# Editing a nanobody against 12919_t:CDS:1

The target is 12919_t:CDS:1, a protein from Gigasporaceae.

Target sequence: MSYEWQAPKEGEVRSPCPALNAMANHGYLPRDGKGITPKQLFEALQKTFNEDTLLAMFQVAGCFTLYGKWFAGKISLEDLHKHGNLEHDVSLCHVDSALGENWVVKKDLVDQLIANAIDGKIKSESLINTFRARYLDSKKNNPDFTFGRFQVQLASGEYSLFLNIIGANTNKEVDTRIAEMFFHEERLADEWTRPDSSVSLPTILGTNNEISKIMNEEIKKLTS

Starting nanobody, numbered sequentially along its chain: QVQLQESGGGLVQAGGSLRLSCAASGRTLGIFLMGWFRQAPGTEREFVAAIDVFFGITYYADSVKGRFTISIDKAKNTVYLQMNSLKPEDTAVYYCAAMSPTSGDARFDYWGQGTQVTVSS

The two are predicted to dock like this:
């Protein structure tokens, strides 16, 4: 089996989630992005990102439950285009669904994230600064703008996963080259290493709680 | 590696109620869904209800919607099926089932021994 990165070919599908797309681009998931079973997703999360059983199970359950795919027994990455389940407004690197194709990476948005690096690293503060700008832009320009408590949990959870998985071996700080490859190319850089220790659900929830508090304070400032 | 034990079956008059329980033991961390299927003599096993372990989202067959309620007690690893307004057509052996990531060909790969529910007219 080859885990070498390959761009999606004609007819292959991708999602709004850069981690799922990277797994498909590397062949940890089916490269065509189709017919993914709960077992395949679970095993890919553990193999690619060293997620412990509880964390991997939680993410698989979220995916299959929110998109109603348990009885079909499989999901395709294009099923995740549906707004309001896991996909949400104020994405780091994808446009809101009302403004365009939410599964296509926008280089300009990646550049905005990278511009918020601190000492050449993407940190929690980098993500919050990017969130602030994206929130204001979405609120102004998206006629269907929604970003309530559920979306705060989804976004802060995504930030927590990024920091604790991609930044696992580097103290939750991600070199801008690694971050750019991950978000722009949906690629795991050669210098990136799989987490040395399994990533646990309590770790993700802990960081999620920290980030969501900050995110809520930023929203309060922006709406007062 | 997961064992499922049903209880609460019995005989009840039409219009009555029963509550089924299913206790899971063993390596229960690896369960995504728990649910209930039923089989009357001479028929295929049919889906009744399921609940996801993480979010508590419920699924029901159309034939039981509004009459049956599935719930879970995560601390006890126990799933309940409250069956109200029972009809003779609900007469069947009720099986508890669980879905895990190690499932082979079947979506539900762990099954209980079944408990008989009989609804008299």
């Amino acid at each position: 089996m080859s885990y070498e990165w390959q761009a999606p070919k004609e007819g292959e599908v991708r999602s709004p989630c850069p981690a799922l797309n990277a797994m498909a681009n590397h062949g940890y998931l089916p490269r065509d992005g189709k017919g993914i079973t709960p077992k395949q997703l679970f095993e890919a999360l553990q193999k690619t990102f060293n997620e412990d059983t509880l964390l991997a199970m939680f993410q698989v359950a979220g995916c299959f439950t929110l998109y109603g795919k348990w009885f079909a027994g499989k999901i395709s990455l294009e099923d995740l285009h549906k707004h309001g389940n896991l996909e949400h407004d104020v994405s780091l690197c994808h446009v809101d669904s009302a403004l365009g194709e939410n599964w296509v990476v926008k280089k300009d948005l990646v550049d905005q994230l990278i511009a918020n690096a601190i000492d050449g690293k993407i940190k929690s503060e980098s993500l919050i600064n990017t969130f602030r700008a994206r929130y204001l832009d979405s609120k102004k320009n998206n006629p269907d703008f929604t970003f309530g408590r559920f979306q705060v949990q989804l976004a802060s959870g995504e930030y927590s996963l990024f920091l604790n998985i991609i930044g696992a071996n580097t103290n939750k700080e991600v070199d801008t080259r690694i971050a750019e490859m991950f978000f722009h190319e949906e690629r795991l850089a050669d210098e990136w290493t799989r987490p040395d220790s399994s990533v646990s659900l309590p770790t993700i929830l802990g960081t999620n709680n920290e980030i969501s508090k900050i995110m809520n304070e930023e929203i309060k400032k922006l709406t007062s | 590696q997961v064992q499922l034990q049903e209880s609460g079956g019995g005989l009840v008059q039409a219009g009555g109620s029963l509550r089924l329980s299913c206790a899971a033991s063993g390596r229960t961390l690896g369960i995504f869904l728990m649910g209930w299927f039923r089989q009357a003599p001479g028929t295929e096993r049919e889906f009744v209800a399921a609940i996801d372990v993480f979010f508590g989202i419920t699924y029901y067959a159309d034939s039981v919607k509004g009459r049956f309620t599935i719930s879970i007690d995560k601390a006890k690893n126990t799933v309940y099926l409250q069956m109200n307004s029972l009809k003779p057509e609900d007469t069947a052996v009720y099986y508890c089932a669980a879905m895990s990531p190690t499932s082979g060909d079947a979506r539900f790969d762990y099954w209980g021994q079944g408990t008989q529910v009989t609804v008299s007219s």

Every structure and binding outcome here is predicted by computer, and none has been measured.

## Step 1: G30D and R107K

The starting nanobody serves as the reference, the best design so far. Combining G30D in CDR1 with R107K in CDR3 leaves predicted affinity about level.

Binder G30 only grazes target M57, and aspartate makes similarly faint contact with target T53 and M57. At binder position 107, neither arginine nor lysine holds a steady contact with the target. Both sites seem too peripheral for these edits to matter, and neither edit is kept.

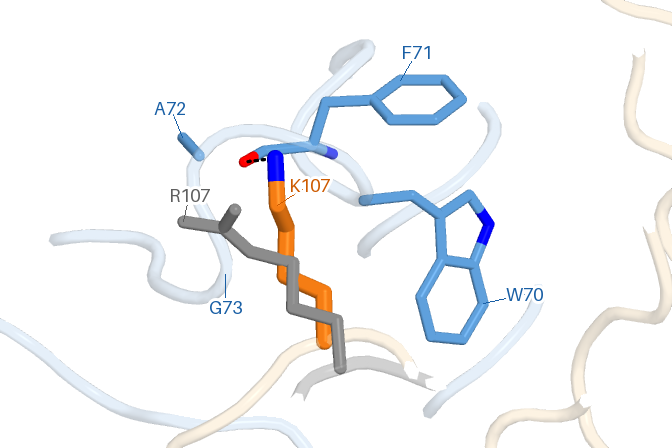
R107K is shown near target W70, F71, A72 and G73, with the old side chain in gray, the new one in orange and target residues in blue. These views use one predicted model apiece and draw its polar contacts as dashes; only those that persist from model to model count as bonds in the text.

## Step 2: F32H

With F32H in CDR1, predicted affinity falls sharply. In the reference, binder F32 rests against target M57, V60, A61 and W70, a largely nonpolar patch. The histidine variant cannot be placed on the target with confidence.

Histidine is still aromatic, but it is smaller and more polar, and burying its nitrogens without hydrogen-bond partners is costly. The patch probably needs a hydrophobic ring. F32 stays.

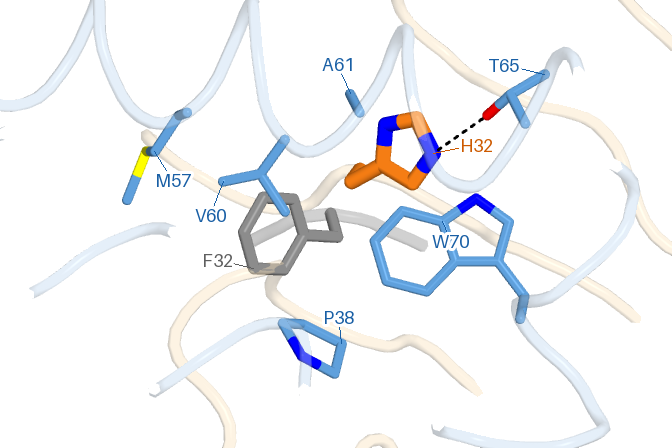
F32H is shown among target P38, M57, V60, A61, T65 and W70.

## Step 3: D52Y

The CDR2 edit D52Y is predicted to be severely damaging. Binder D52 lies against target T65, whereas the tyrosine variant yields no reliable model of the complex.

A large ring may not fit where the short aspartate sits, or the carboxylate may help shape the loop that presents binder F54 and F55. The reference is unchanged.

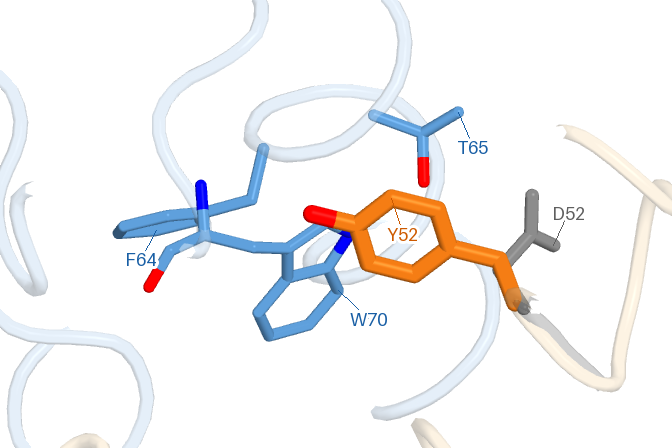
D52Y is laid onto the reference pose beside target F64, T65 and W70.

## Step 4: G30R and Y59W

Together, G30R in CDR1 and Y59W in CDR2 are predicted to be tolerated, with no clear gain. Binder R30 brushes target M57 much as glycine does. Binder W59 preserves the tyrosine's contacts with target W70 and F71 and also reaches T65, while binder F32 loses its packing against target A61.

The larger ring apparently fits, but a contact gained in one place may be offset in another. The starting design remains the reference.

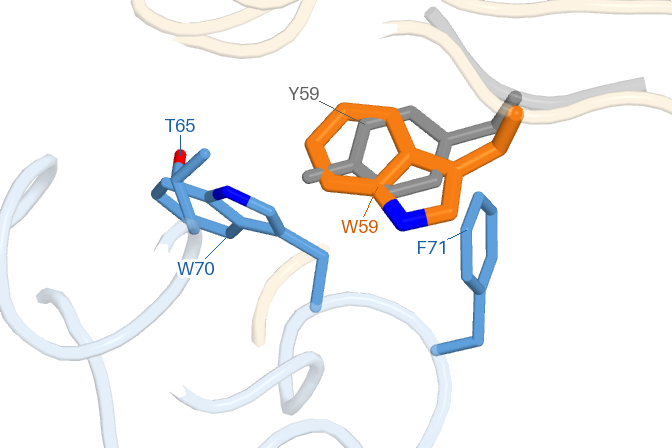
Y59W appears next to target T65, W70 and F71.

## Step 5: F55L

Making F55L in CDR2 causes a steep fall in predicted affinity. The ring of binder F55 lies along a target helix, covering F58, A61, G62 and T65. With leucine, no trustworthy binding arrangement emerges.

Alanine and glycine leave a shallow stretch of helix on which a flat ring can settle. Leucine is hydrophobic too, but its branched shape probably covers that surface poorly. F55 is retained.

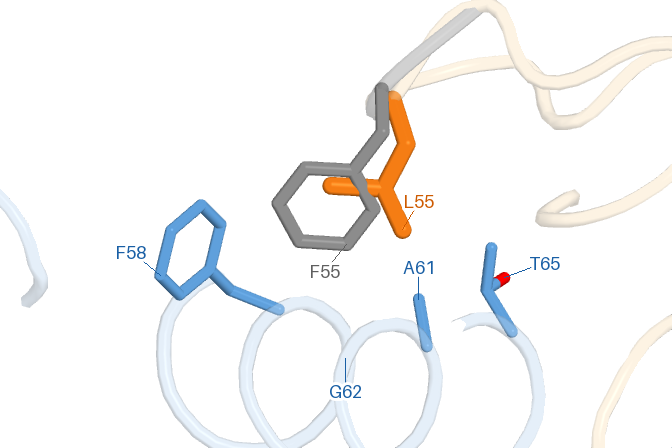
F55L is overlaid on the reference pose with target F58, A61, G62 and T65.

## Step 6: F54S

F54S, also in CDR2, is predicted to be very harmful. Binder F54 nestles among target L54, M57, F58 and A61, and the serine variant has no dependable placement.

All of those target side chains are nonpolar. Serine offers a small hydroxyl where there was a broad hydrophobic face, which likely removes an anchor of the interface. The edit is dropped.

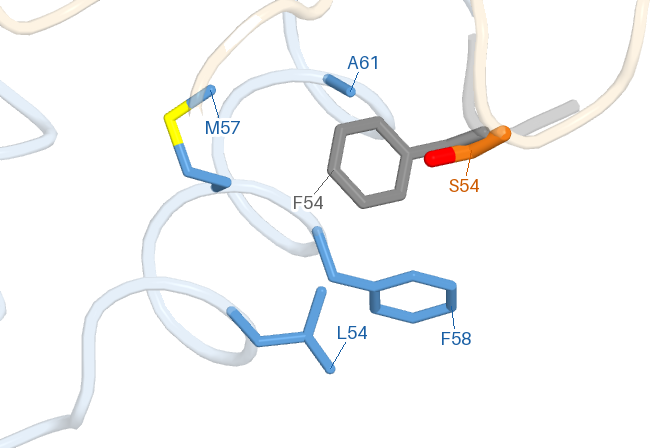
F54S is superimposed on the reference pose beside target L54, M57, F58 and A61.

## Step 7: F32V and L33E

When CDR1 carries both F32V and L33E, predicted affinity falls a long way. In the reference, binder F32 meets target M57, V60, A61 and W70, and binder L33 also leans on that tryptophan. The edited complex is too uncertain to reveal its contacts.

Valine has less reach than phenylalanine, and glutamate brings a charge to a nonpolar contact. Either could hurt, and the pair does not separate their effects. Neither is carried forward.

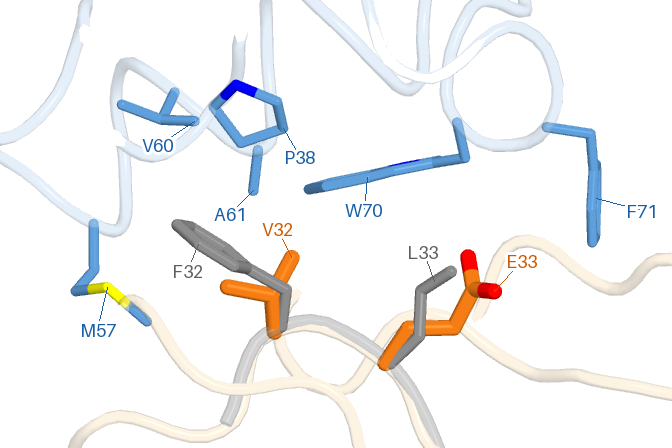
F32V and L33E are laid onto the reference pose near target P38, M57, V60, A61, W70 and F71.

## Step 8: S103I

In CDR3, S103I is predicted to be highly damaging. Binder S103 has only a glancing contact with target K39, yet the isoleucine variant cannot be docked with confidence.

The contacts do not explain so large a loss. One possibility is that a bulky, branched side chain disturbs the shape of CDR3. The reference keeps its serine.

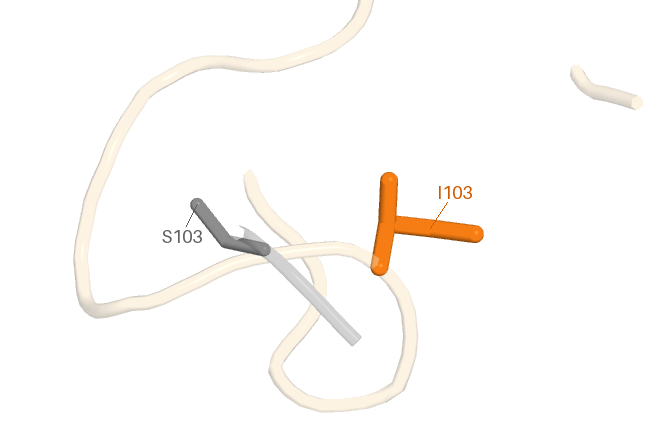
S103I is shown with no target residue close enough to be drawn.

## Step 9: P101V

The CDR3 edit P101V makes predicted affinity rise. Binder P101 sits against target F42 and M57, while valine in this model keeps the packing with F42 alone.

Added contacts therefore cannot account for the gain. Valine remains compact and hydrophobic while lifting proline's backbone constraint, which may let the loop settle more comfortably. This variant becomes the reference.

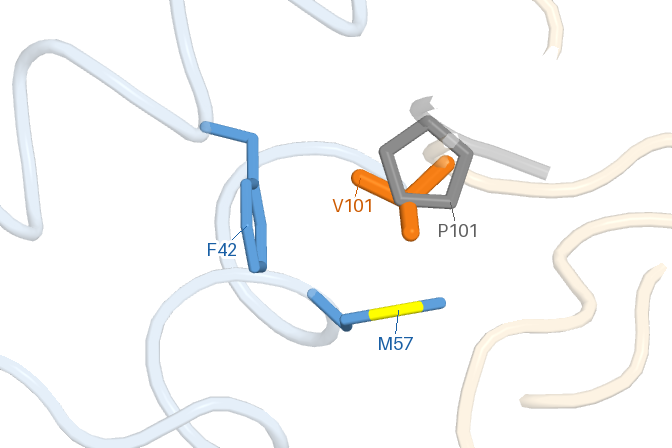
P101V is shown beside target F42 and M57.

## Step 10: G30W and F108V

Pairing G30W in CDR1 with F108V in CDR3 is predicted to be harmful. Binder W30 presses against target T53 and M57, where glycine hardly reaches M57. Binder F108 lightly contacts target F71, but valine there has no steady partner.

The wider interface shifts too. Binder F32 gains target P38 but loses target M57 and W70, and binder F55 loses target T65. In the nanobody framework, F37 picks up target F71 and F47 picks up target W70. Disturbed packing around binder F32 may outweigh the additions, though neither edit can be blamed alone. Both are set aside.

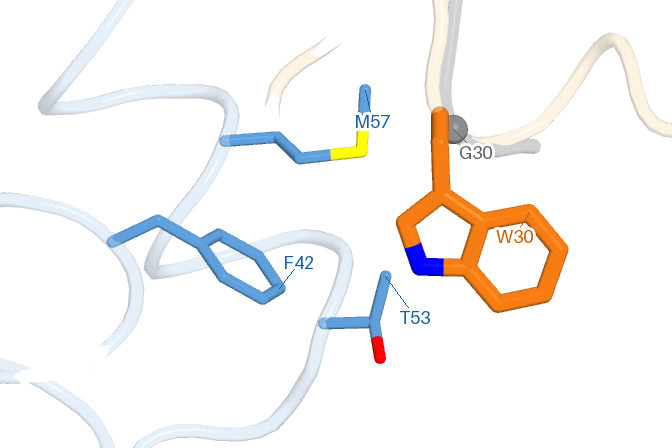
G30W appears with target F42, T53 and M57.

## Step 11: A106W

After A106W in CDR3, predicted affinity falls dramatically. The methyl group of binder A106 fits against target P38 and G73, and the tryptophan variant gives no convincing complex.

Contact through so short a side chain suggests that the loop runs close to the target here, probably leaving no room for an indole ring. The P101V design remains the reference.

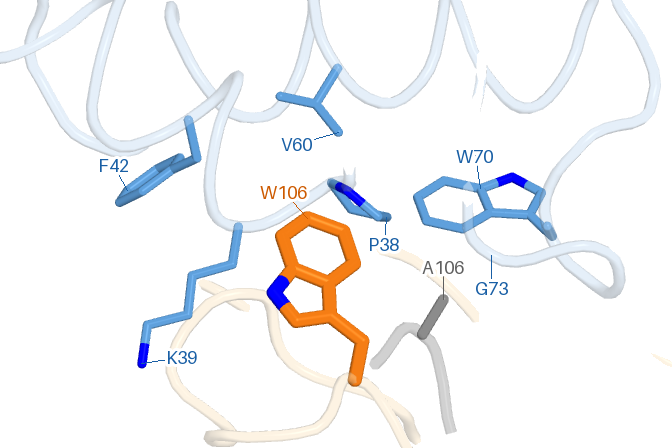
A106W is shown among target P38, K39, F42, V60, W70 and G73.

## Step 12: A106G

At the same position, A106G is predicted to be advantageous. Alanine's packing against target P38 and G73 gives way to light contact between the glycine and target P38, W70 and G73.

Tryptophan does far worse than alanine and glycine does better, which suggests a cramped site. Removing the methyl group may ease crowding or allow a more favorable backbone turn. The new reference carries P101V and A106G.

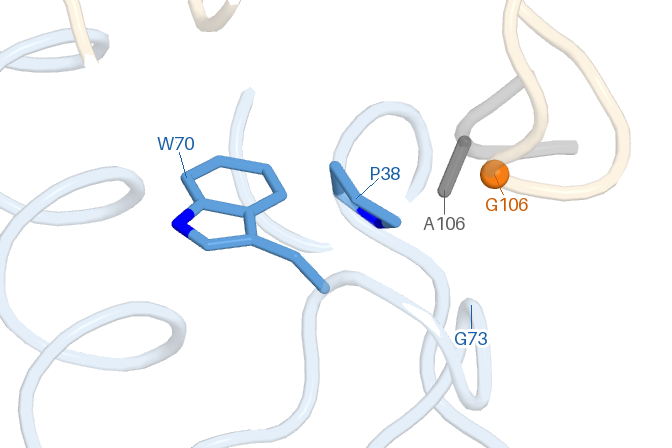
A106G is drawn near target P38, W70 and G73.

## Step 13: Y59F

Y59F in CDR2 is predicted to be damaging. Both tyrosine and phenylalanine lie against target W70 and F71, and in the variant binder D52 regains packing with target T65, so the contacts do not explain the decline.

Tryptophan at this position is tolerated alongside G30R in step 4. Like tyrosine, it has a polar group that phenylalanine lacks, which may help with solvation or with the nanobody's own structure. Y59 stays.

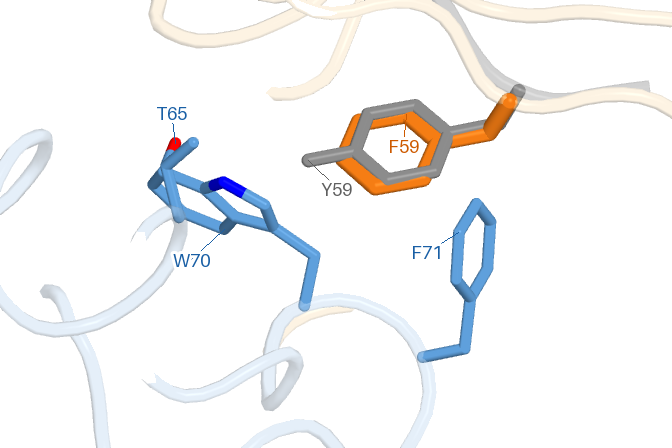
Y59F is shown alongside target T65, W70 and F71.

## Step 14: G30L and G104E

With G30L in CDR1 and G104E in CDR3, predicted affinity rises. Binder L30 skims target T53 as well as the M57 that glycine grazes. Binder G104 faintly contacts target T37 and K39, whereas glutamate has no steady target contact, so there is no evidence of a salt bridge.

Elsewhere, binder L29 gains packing against target L54 as binder F54 loses it, and binder D52 gains packing against target T65 as binder F55 loses it. The benefit may come from this resettling, and it cannot be assigned to either edit alone. Both are kept.

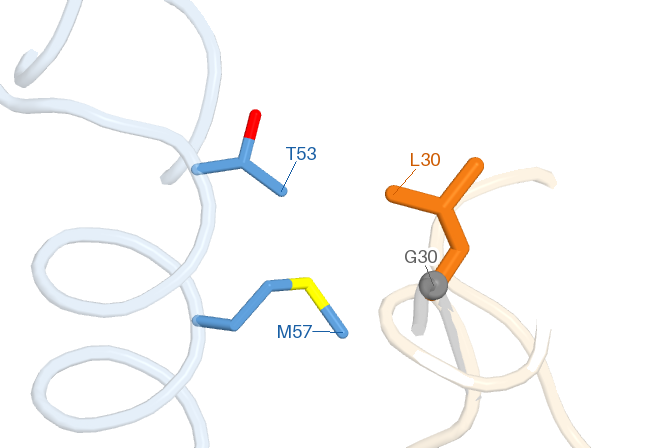
G30L is shown beside target T53 and M57.

## The resulting design

The best design overall carries G30L, P101V, G104E and A106G. Its predicted affinity is far above that of the starting nanobody, and its interface is modelled with confidence.

Final sequence: QVQLQESGGGLVQAGGSLRLSCAASGRTLLIFLMGWFRQAPGTEREFVAAIDVFFGITYYADSVKGRFTISIDKAKNTVYLQMNSLKPEDTAVYYCAAMSVTSEDGRFDYWGQGTQVTVSS

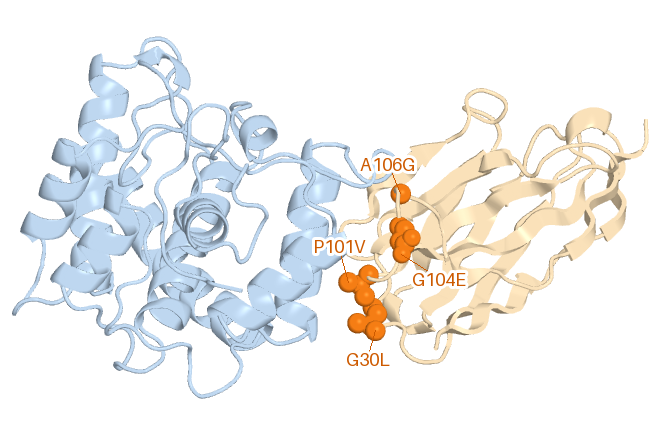
The whole final complex shows the target in pale blue and the binder in pale orange, with side chains that differ from the start as orange spheres.

## What this target wants from a binder

The predictions favor hydrophobic aromatic rings against the target's helical surface. Binder F32 spans target P38, M57, V60, A61 and W70, while binder F54 and F55 together cover target M57, F58, A61 and G62. Phenylalanine is preferred over each smaller or more polar replacement tried at these positions, although valine at 32 is tested only together with L33E.

Around this core, the models favor the short aspartate at binder position 52, which hydrogen-bonds to target T65 in the final complex, with binder I57 resting on the same threonine. The target's loop aromatics receive hydrophobic cover: W70 from binder L33 and M99, and F71 from binder F47, Y59 and F108. Binder position 59 appears to suit an aromatic ring bearing a polar group. Binder L29 meets target T53 and L54, and the predictions favor binder L30 and E104 as a pair despite their slight direct involvement.

In CDR3, the preferred choices are valine at 101, against target F42 and M57 in the final model, and glycine at 106. The predictions argue against bulky replacements at binder positions 52, 103 and 106, against removing the hydroxyl of binder Y59, and against giving up the phenylalanines at 32, 54 and 55.